# Refining a minibinder against an Arthrobacter DUF6966 protein

The binder covers a helical surface on a DUF6966 domain-containing protein from an unclassified Arthrobacter, where alanines and leucines lie among charged side chains. Every structure and binding outcome described here is computed rather than measured.

Target sequence: MEILSPAAEVSALNIQQPVEEIRDEILSAAAAVRAAARLENDEWRSGVAARIEELFAGVTEAGDLRERAADCLGLYGGMGSFSDVGTELMSDAVSKLRVPLVRARAFEAE

Starting binder sequence: DSLPIKYIAEIEGNVLIVKTENGTIKIYDDDDYPFDEEAEAKIGDASVKSKRVEDNKYELDVKFKDPNLSKEEREDYLIALVILLAIAAKQ

Backbone model:
Amino acid sequence: MEILSPAAEVSALNIQQPVEEIRDEILSAAAAVRAAARLENDEWRSGVAARIEELFAGVTEAGDLRERAADCLGLYGGMGSFSDVGTELMSDAVSKLRVPLVRARAFEAE
Amino acid sequence: DSLPIKYIAEIEGNVLIVKTENGTIKIYDDDDYPFDEEAEAKIGDASVKSKRVEDNKYELDVKFKDPNLSKEEREDYLIALVILLAIAAKQ
């Protein structure tokens, strides 16, 4: 039975699997950027979102989570206009992607 | 106009969850996910009317004017419409 309960069940301390929880929030937020970008015909942001989805797919280790989030946040700053968008939909999606990336970058497993 | 499609959205804290033909979508917000008792939104040729049916459940009645949209395109519209509903609820 493949239910989402294993992570919740094992985590009696409830912090044991935050890597996958943060990863999943990143994937969800990237999917929202991709959706908005495709509807607005923004090929650049659609491609960035898809790359972020690829980077975080299957991440299970804290080191990988931190390193890939740092790479993504560098792209954020280096892209210049990624967060400078003209629609409320895209602005919301892009802003909400940055939140879990920052948490992932600052993640402390030890 | 294509036939309307109904979805059930469940809210668990800051997360909205919708089962679709392509799987389950989760959309996160900063606070408890903000939906009004009833609302509507539009983007392009797609629209949604939402109505609360239980404390944590909303019925989304989505209409797509373009009958040739792929399942992937419909999912993109659904995600966008749900975000627009949340944005409106915060105002």

The 91-residue binder meets this surface with its helix, its third strand and nearby loops. Edits always refer to the binder. Each design is compared with the reference, the best design so far, which at first is the starting sequence.

## Design 1

Problem: Does editing Tyr28 to Asp, in the third strand, make a better binder than the reference?

Solution: No, it is predicted to be far poorer. Tyr28 rests against the target's Glu25 and Ser28, whereas the variant has no reliable pose. Aspartate probably costs the ring's packing and puts negative charge beside an acidic patch.

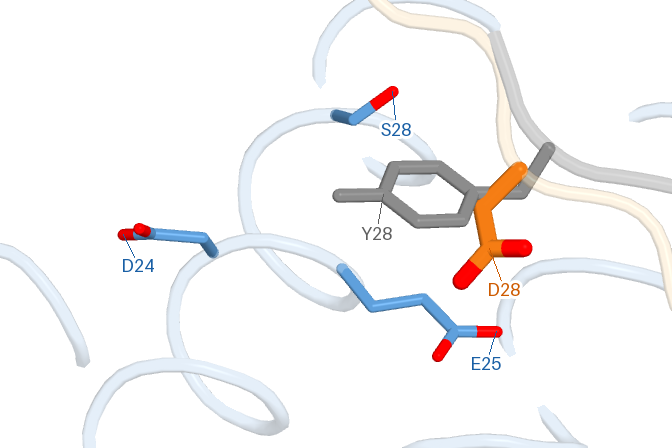
Tyr28 to Asp, overlaid on the earlier pose near target Asp24, Glu25 and Ser28, with the old side chain gray, the new one orange and target residues blue. Here and below, any dashes link polar atoms that lie close in one sampled model; the text goes by what most predictions agree on, which may be fewer bonds.

## Design 2

Problem: Is binding gained or reduced with Lys26 to Glu in the third strand and Ala80 to Ser in the helix?

Solution: Greatly reduced, by prediction. In the reference, Lys26 makes a backbone hydrogen bond to target Ser28, and Ala80 sits against target Leu89. The variant cannot be placed confidently. Either the charge reversal or a hydroxyl beside leucine could be responsible.

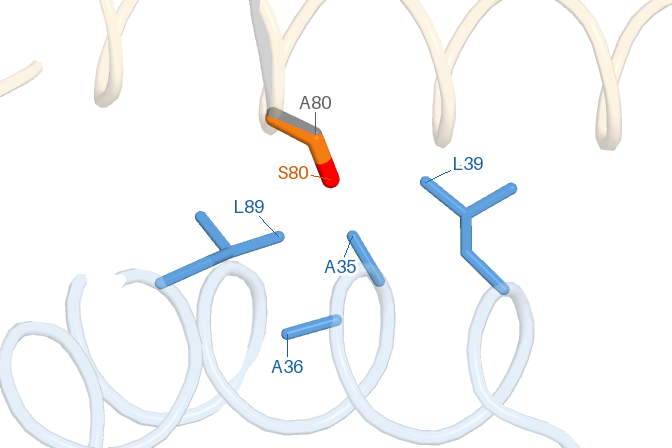
Ala80 to Ser, overlaid on the earlier pose near target Ala35, Ala36, Leu39 and Leu89.

## Design 3

Problem: How would you describe the impact of Asp76 to Glu in the helix and the terminal Gln91 to Asn?

Solution: Strongly negative, the prediction suggests. Asp76 contacts target Ala35 and Leu39 and forms a salt bridge with Arg38, while Gln91 hydrogen-bonds to target Glu88. No dependable pose remains. Both edits preserve chemistry, so side-chain length may matter at either site.

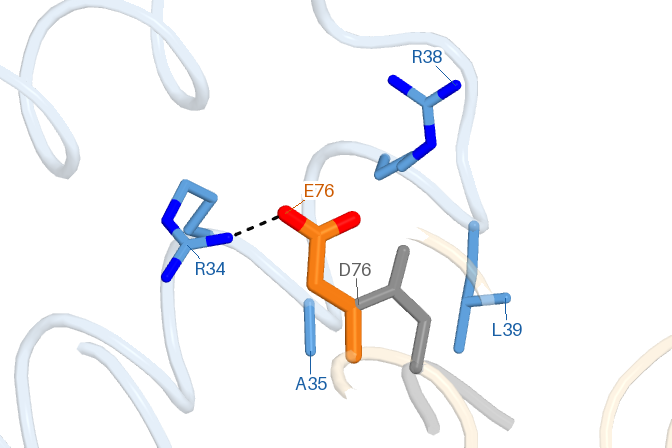
Asp76 to Glu, with target Arg34, Ala35, Arg38 and Leu39.

## Design 4

Problem: Evaluate the effect on affinity of Glu72 to Met and Ile87 to Ala, both in the helix.

Solution: Predicted affinity falls sharply. Glu72 only grazes target Arg38, while Ile87 lies against target Glu88 and Asp92. The variant's placement is uncertain, and the cause could be lost charge, lost bulk or both.

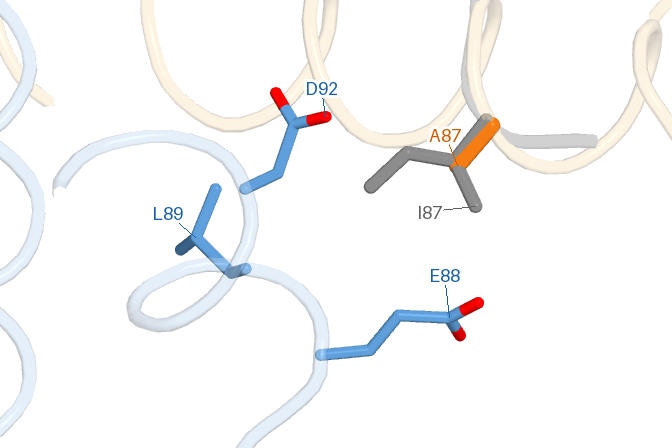
Ile87 to Ala, overlaid on the earlier pose near target Glu88, Leu89 and Asp92.

## Design 5

Problem: If we introduce Asp30 to Glu in a loop and Tyr77 to His in the helix, does binding go down?

Solution: No, it is predicted to go up. Asp30 hardly reaches target Val99, but the longer glutamate settles against it. Histidine keeps tyrosine's contact with target Leu39. The added reach may help, though neither edit is isolated. Both carry forward into the new reference.

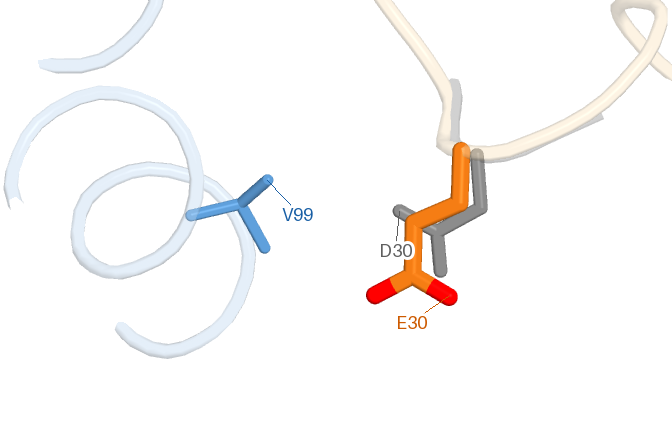
Asp30 to Glu, with target Val99.

## Design 6

Problem: Does Ile79 to Lys, in the helix, strengthen the binder's hold?

Solution: No, modelled binding gets much weaker. Ile79 covers the target's Ala32 and Ala35, and with lysine no convincing pose emerges. These alanines offer nothing to offset a charge, which probably explains the preference for isoleucine.

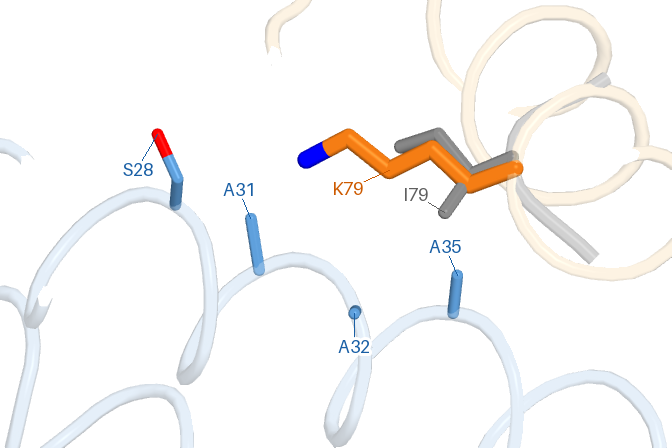
Ile79 to Lys, overlaid on the earlier pose near target Ser28, Ala31, Ala32 and Ala35.

## Design 7

Problem: Do the helix edits His77 to Met and Lys90 to Gln make a better binder?

Solution: No, the prediction is far poorer. His77 leans on target Leu39, and Lys90 lies near the like-charged target Lys96. Removing that repulsion sounds helpful, yet the variant finds no trustworthy pose. Losing the ring may be costly, but the pair leaves this open.

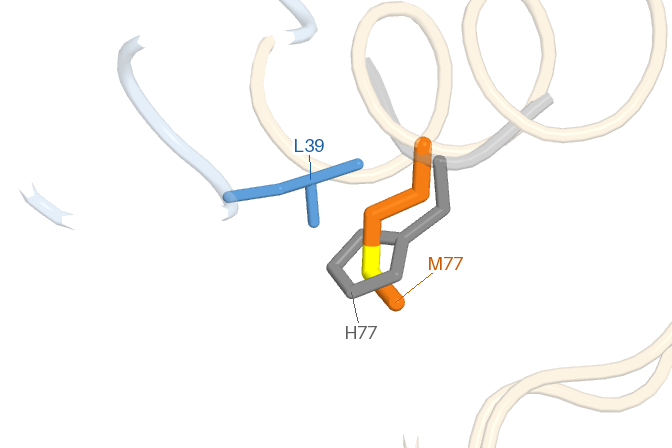
His77 to Met, with target Leu39.

## Design 8

Problem: Is binding gained or reduced with His77 to Phe and Ile87 to Arg in the helix?

Solution: Predicted binding is greatly reduced. Phe77 fails to keep histidine's steady contact with target Leu39. Arg87 replaces isoleucine's packing against target Glu88 and Asp92 with salt bridges, and binder Lys90 no longer sits near target Lys96. Attractive charge pairs evidently do not guarantee improvement, though either edit could cause the loss.

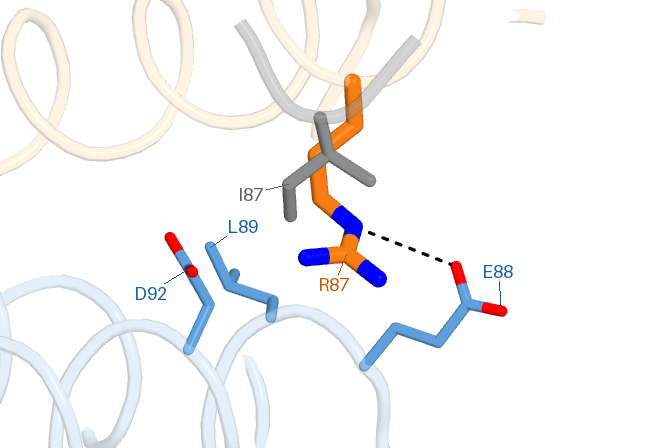
Ile87 to Arg, with target Glu88, Leu89 and Asp92.

## Design 9

Problem: What is the impact of Ile43 to Tyr in the fourth strand, together with His77 to Tyr in the helix?

Solution: Positive, according to the prediction. Ile43 just brushes target Leu39 and Leu89, whereas Tyr43 packs against both and hydrogen-bonds to target Glu40. A ring tipped with a hydroxyl plausibly suits this nonpolar patch and its acidic edge. The restored Tyr77 keeps the Leu39 contact, while binder Glu30 slips off target Val99. Credit cannot be divided, and both edits enter the reference.

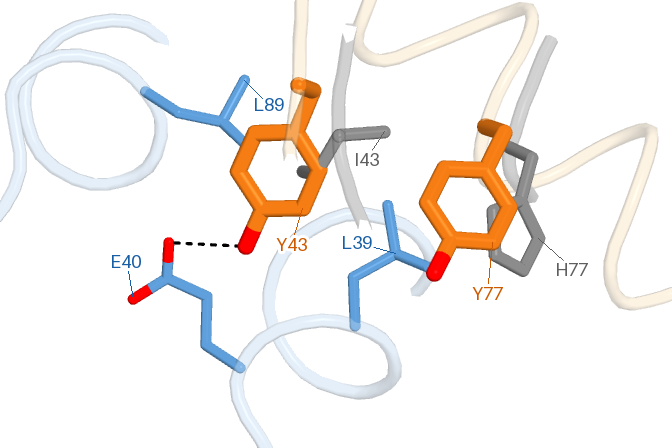
Ile43 to Tyr and His77 to Tyr, with target Leu39, Glu40 and Leu89.

## Design 10

Problem: Evaluate the effect on affinity of Tyr77 to Met alone.

Solution: Computed affinity drops steeply. Methionine still touches target Leu39, but contacts shift elsewhere. Binder Lys26 loses its backbone hydrogen bond to target Ser28, and Glu30 leaves target Lys96. Meanwhile, binder Asp29 and Leu84 gain packing on target Lys96 and Leu89, respectively. A rigid ring may seat the helix better than a flexible chain, which would also fit design 7.

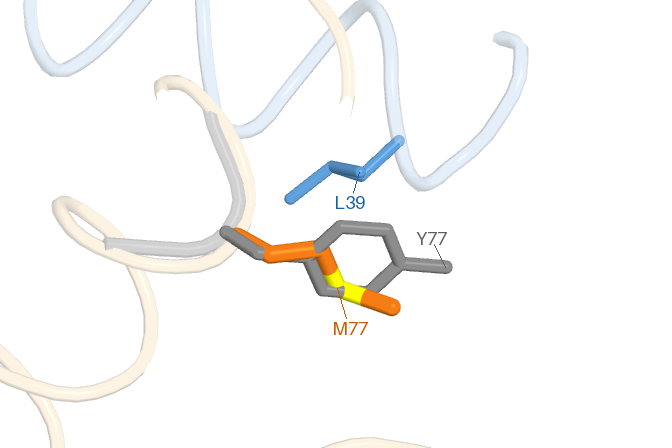
Tyr77 to Met, with target Leu39.

## Design 11

Problem: If we introduce Ala86 to Arg in the helix, does binding go down?

Solution: No, modelled binding rises. Alanine has no lasting target contact, but arginine reaches target Asp92 to form a salt bridge and lies along target Lys96. Binder Glu30 also regains target Val99. These gains apparently outweigh the repulsion from Lys96, and Arg86 joins the reference.

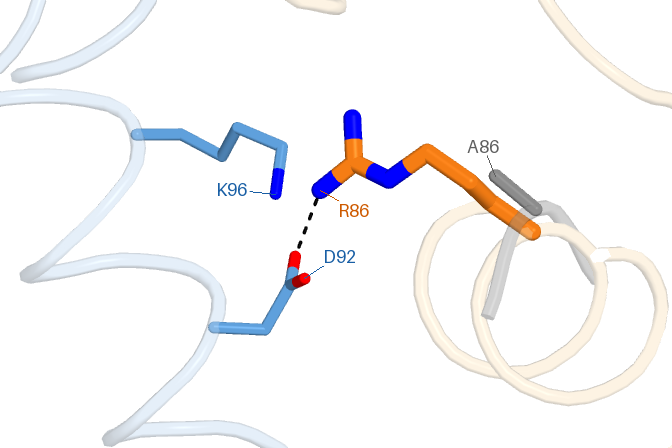
Ala86 to Arg, with target Asp92 and Lys96.

## Design 12

Problem: Does Ile83 to Leu, in the helix, strengthen the binder's hold?

Solution: No, predicted binding stays roughly level. Leucine keeps the contact with target Leu89 but gives up Asp92. Binder Tyr43 gains packing on target Glu40, as does binder Leu84 on Leu89, perhaps compensating. The reference keeps Ile83.

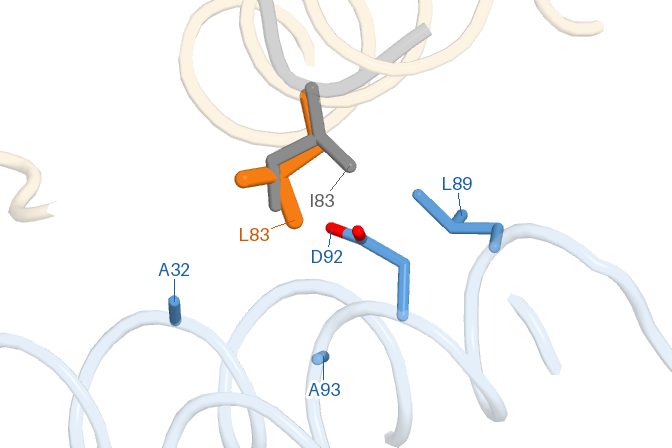
Ile83 to Leu, with target Ala32, Leu89, Asp92 and Ala93.

## Design 13

Problem: Does Ile87 to Val, in the helix, make a better binder?

Solution: No, the two are predicted to be on par. Valine preserves the packing on target Glu88 and Asp92, while binder Leu84 meets target Leu89 and binder Gln91 hydrogen-bonds to Glu88. A smaller branched side chain seems sufficient, but the reference keeps Ile87.

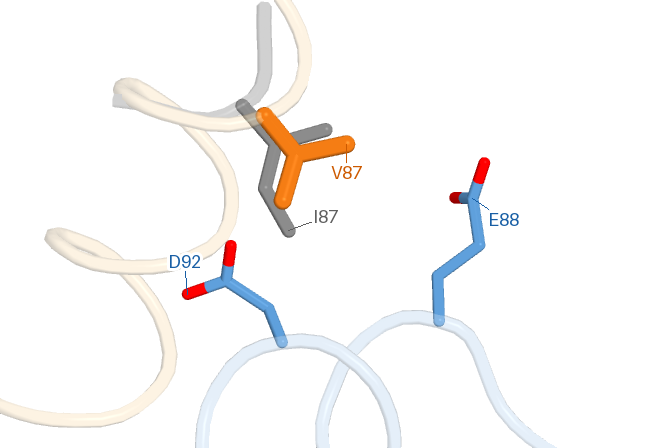
Ile87 to Val, with target Glu88 and Asp92.

## Design 14

Problem: Is binding gained or reduced with Glu30 to Arg in the loop and Asp76 to Thr in the helix?

Solution: Much reduced, in the prediction. Arg30 trades target Val99 for a salt bridge with Glu25 and sits near the like-charged Arg103. Thr76 still touches target Ala35 and Leu39 but loses the Arg38 salt bridge. The binder's Asp29 salt bridge and Tyr43 hydrogen bond also disappear, despite new packing by its Tyr28 and Leu84. Either charge change could be disruptive.

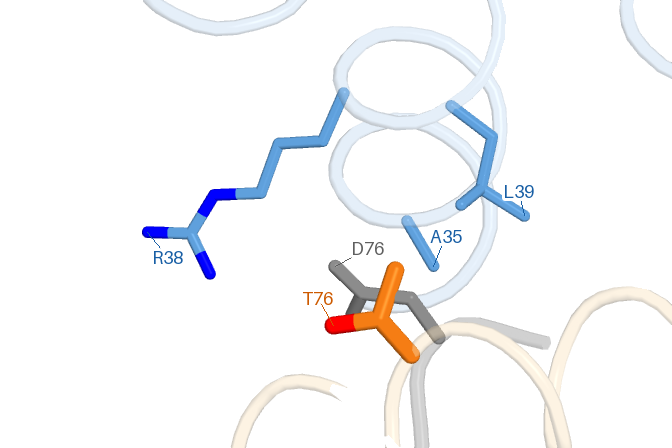
Asp76 to Thr, with target Ala35, Arg38 and Leu39.

## Design 15

Problem: What is the impact of returning Glu30 to Asp in the loop?

Solution: Negligible, by prediction. Aspartate retains the contact with target Val99 and adds one with target Lys96. Either acid seems to fit here, which cautions against crediting design 5 to side-chain length alone. The reference keeps Glu30.

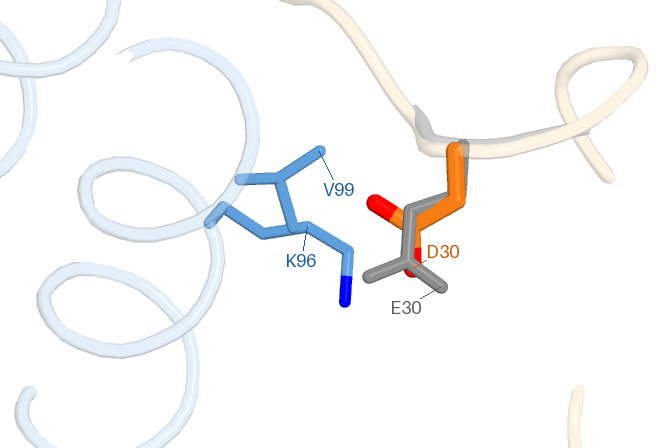
Glu30 to Asp, with target Lys96 and Val99.

## Design 16

Problem: Evaluate the effect on affinity of Asp76 to Asn and Arg86 to Leu in the helix.

Solution: Predicted affinity decreases. Asn76 keeps the packing on target Ala35 and Leu39 but lacks the Arg38 salt bridge. Leu86 loses arginine's contacts with target Asp92 and Lys96. Lost charge pairing is the likely cause, though each edit's share is unknown.

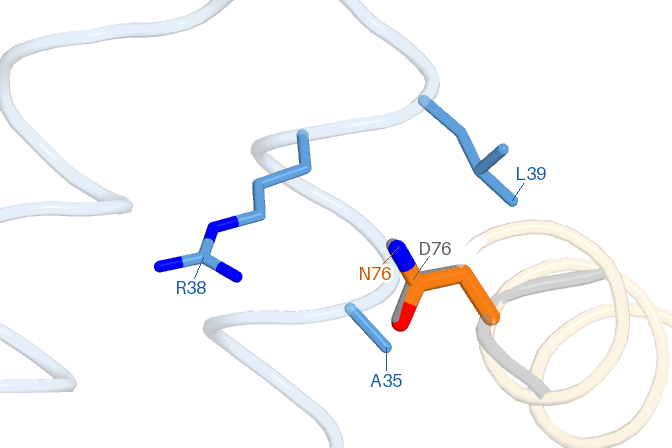
Asp76 to Asn, with target Ala35, Arg38 and Leu39.

## What this target wants

Design 11 is the best overall. It differs from the start by Asp30 to Glu, Ile43 to Tyr and Ala86 to Arg, and is predicted to bind far better, with a confidently modelled interface.

Final binder sequence: DSLPIKYIAEIEGNVLIVKTENGTIKIYDEDDYPFDEEAEAKYGDASVKSKRVEDNKYELDVKFKDPNLSKEEREDYLIALVILLRIAAKQ

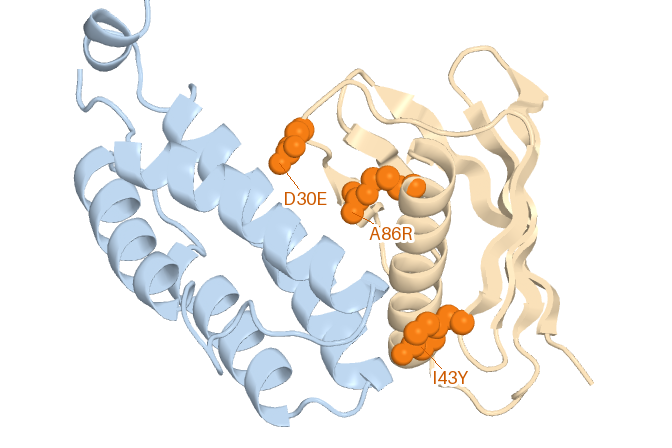
The final complex, with the target pale blue, the binder pale orange and side chains that differ from the start as orange spheres.

The predictions favor nonpolar cover for the target's alanines and leucines, supplied by binder Ile79, Ala80 and Ile or Leu at 83, with Ile or Val at 87 beside them. They favor tyrosine at binder position 28 against target Glu25 and Ser28, at 43 across Leu39, Leu89 and Glu40, and at 77 against Leu39, where histidine also appears workable.

Around this core, the favored design matches charges. Binder Glu72 and Asp76 pair with target Arg38, binder Asp29 with target Lys96, and binder Arg86 with target Asp92. Either acid serves at binder position 30.

The clearest things to avoid are Asp at 28, Lys at 79 and Met at 77, each predicted to weaken binding greatly on its own. Replacing Asp76, or putting Ala or Arg at 87, also looks risky, although those edits appear only in combination with others.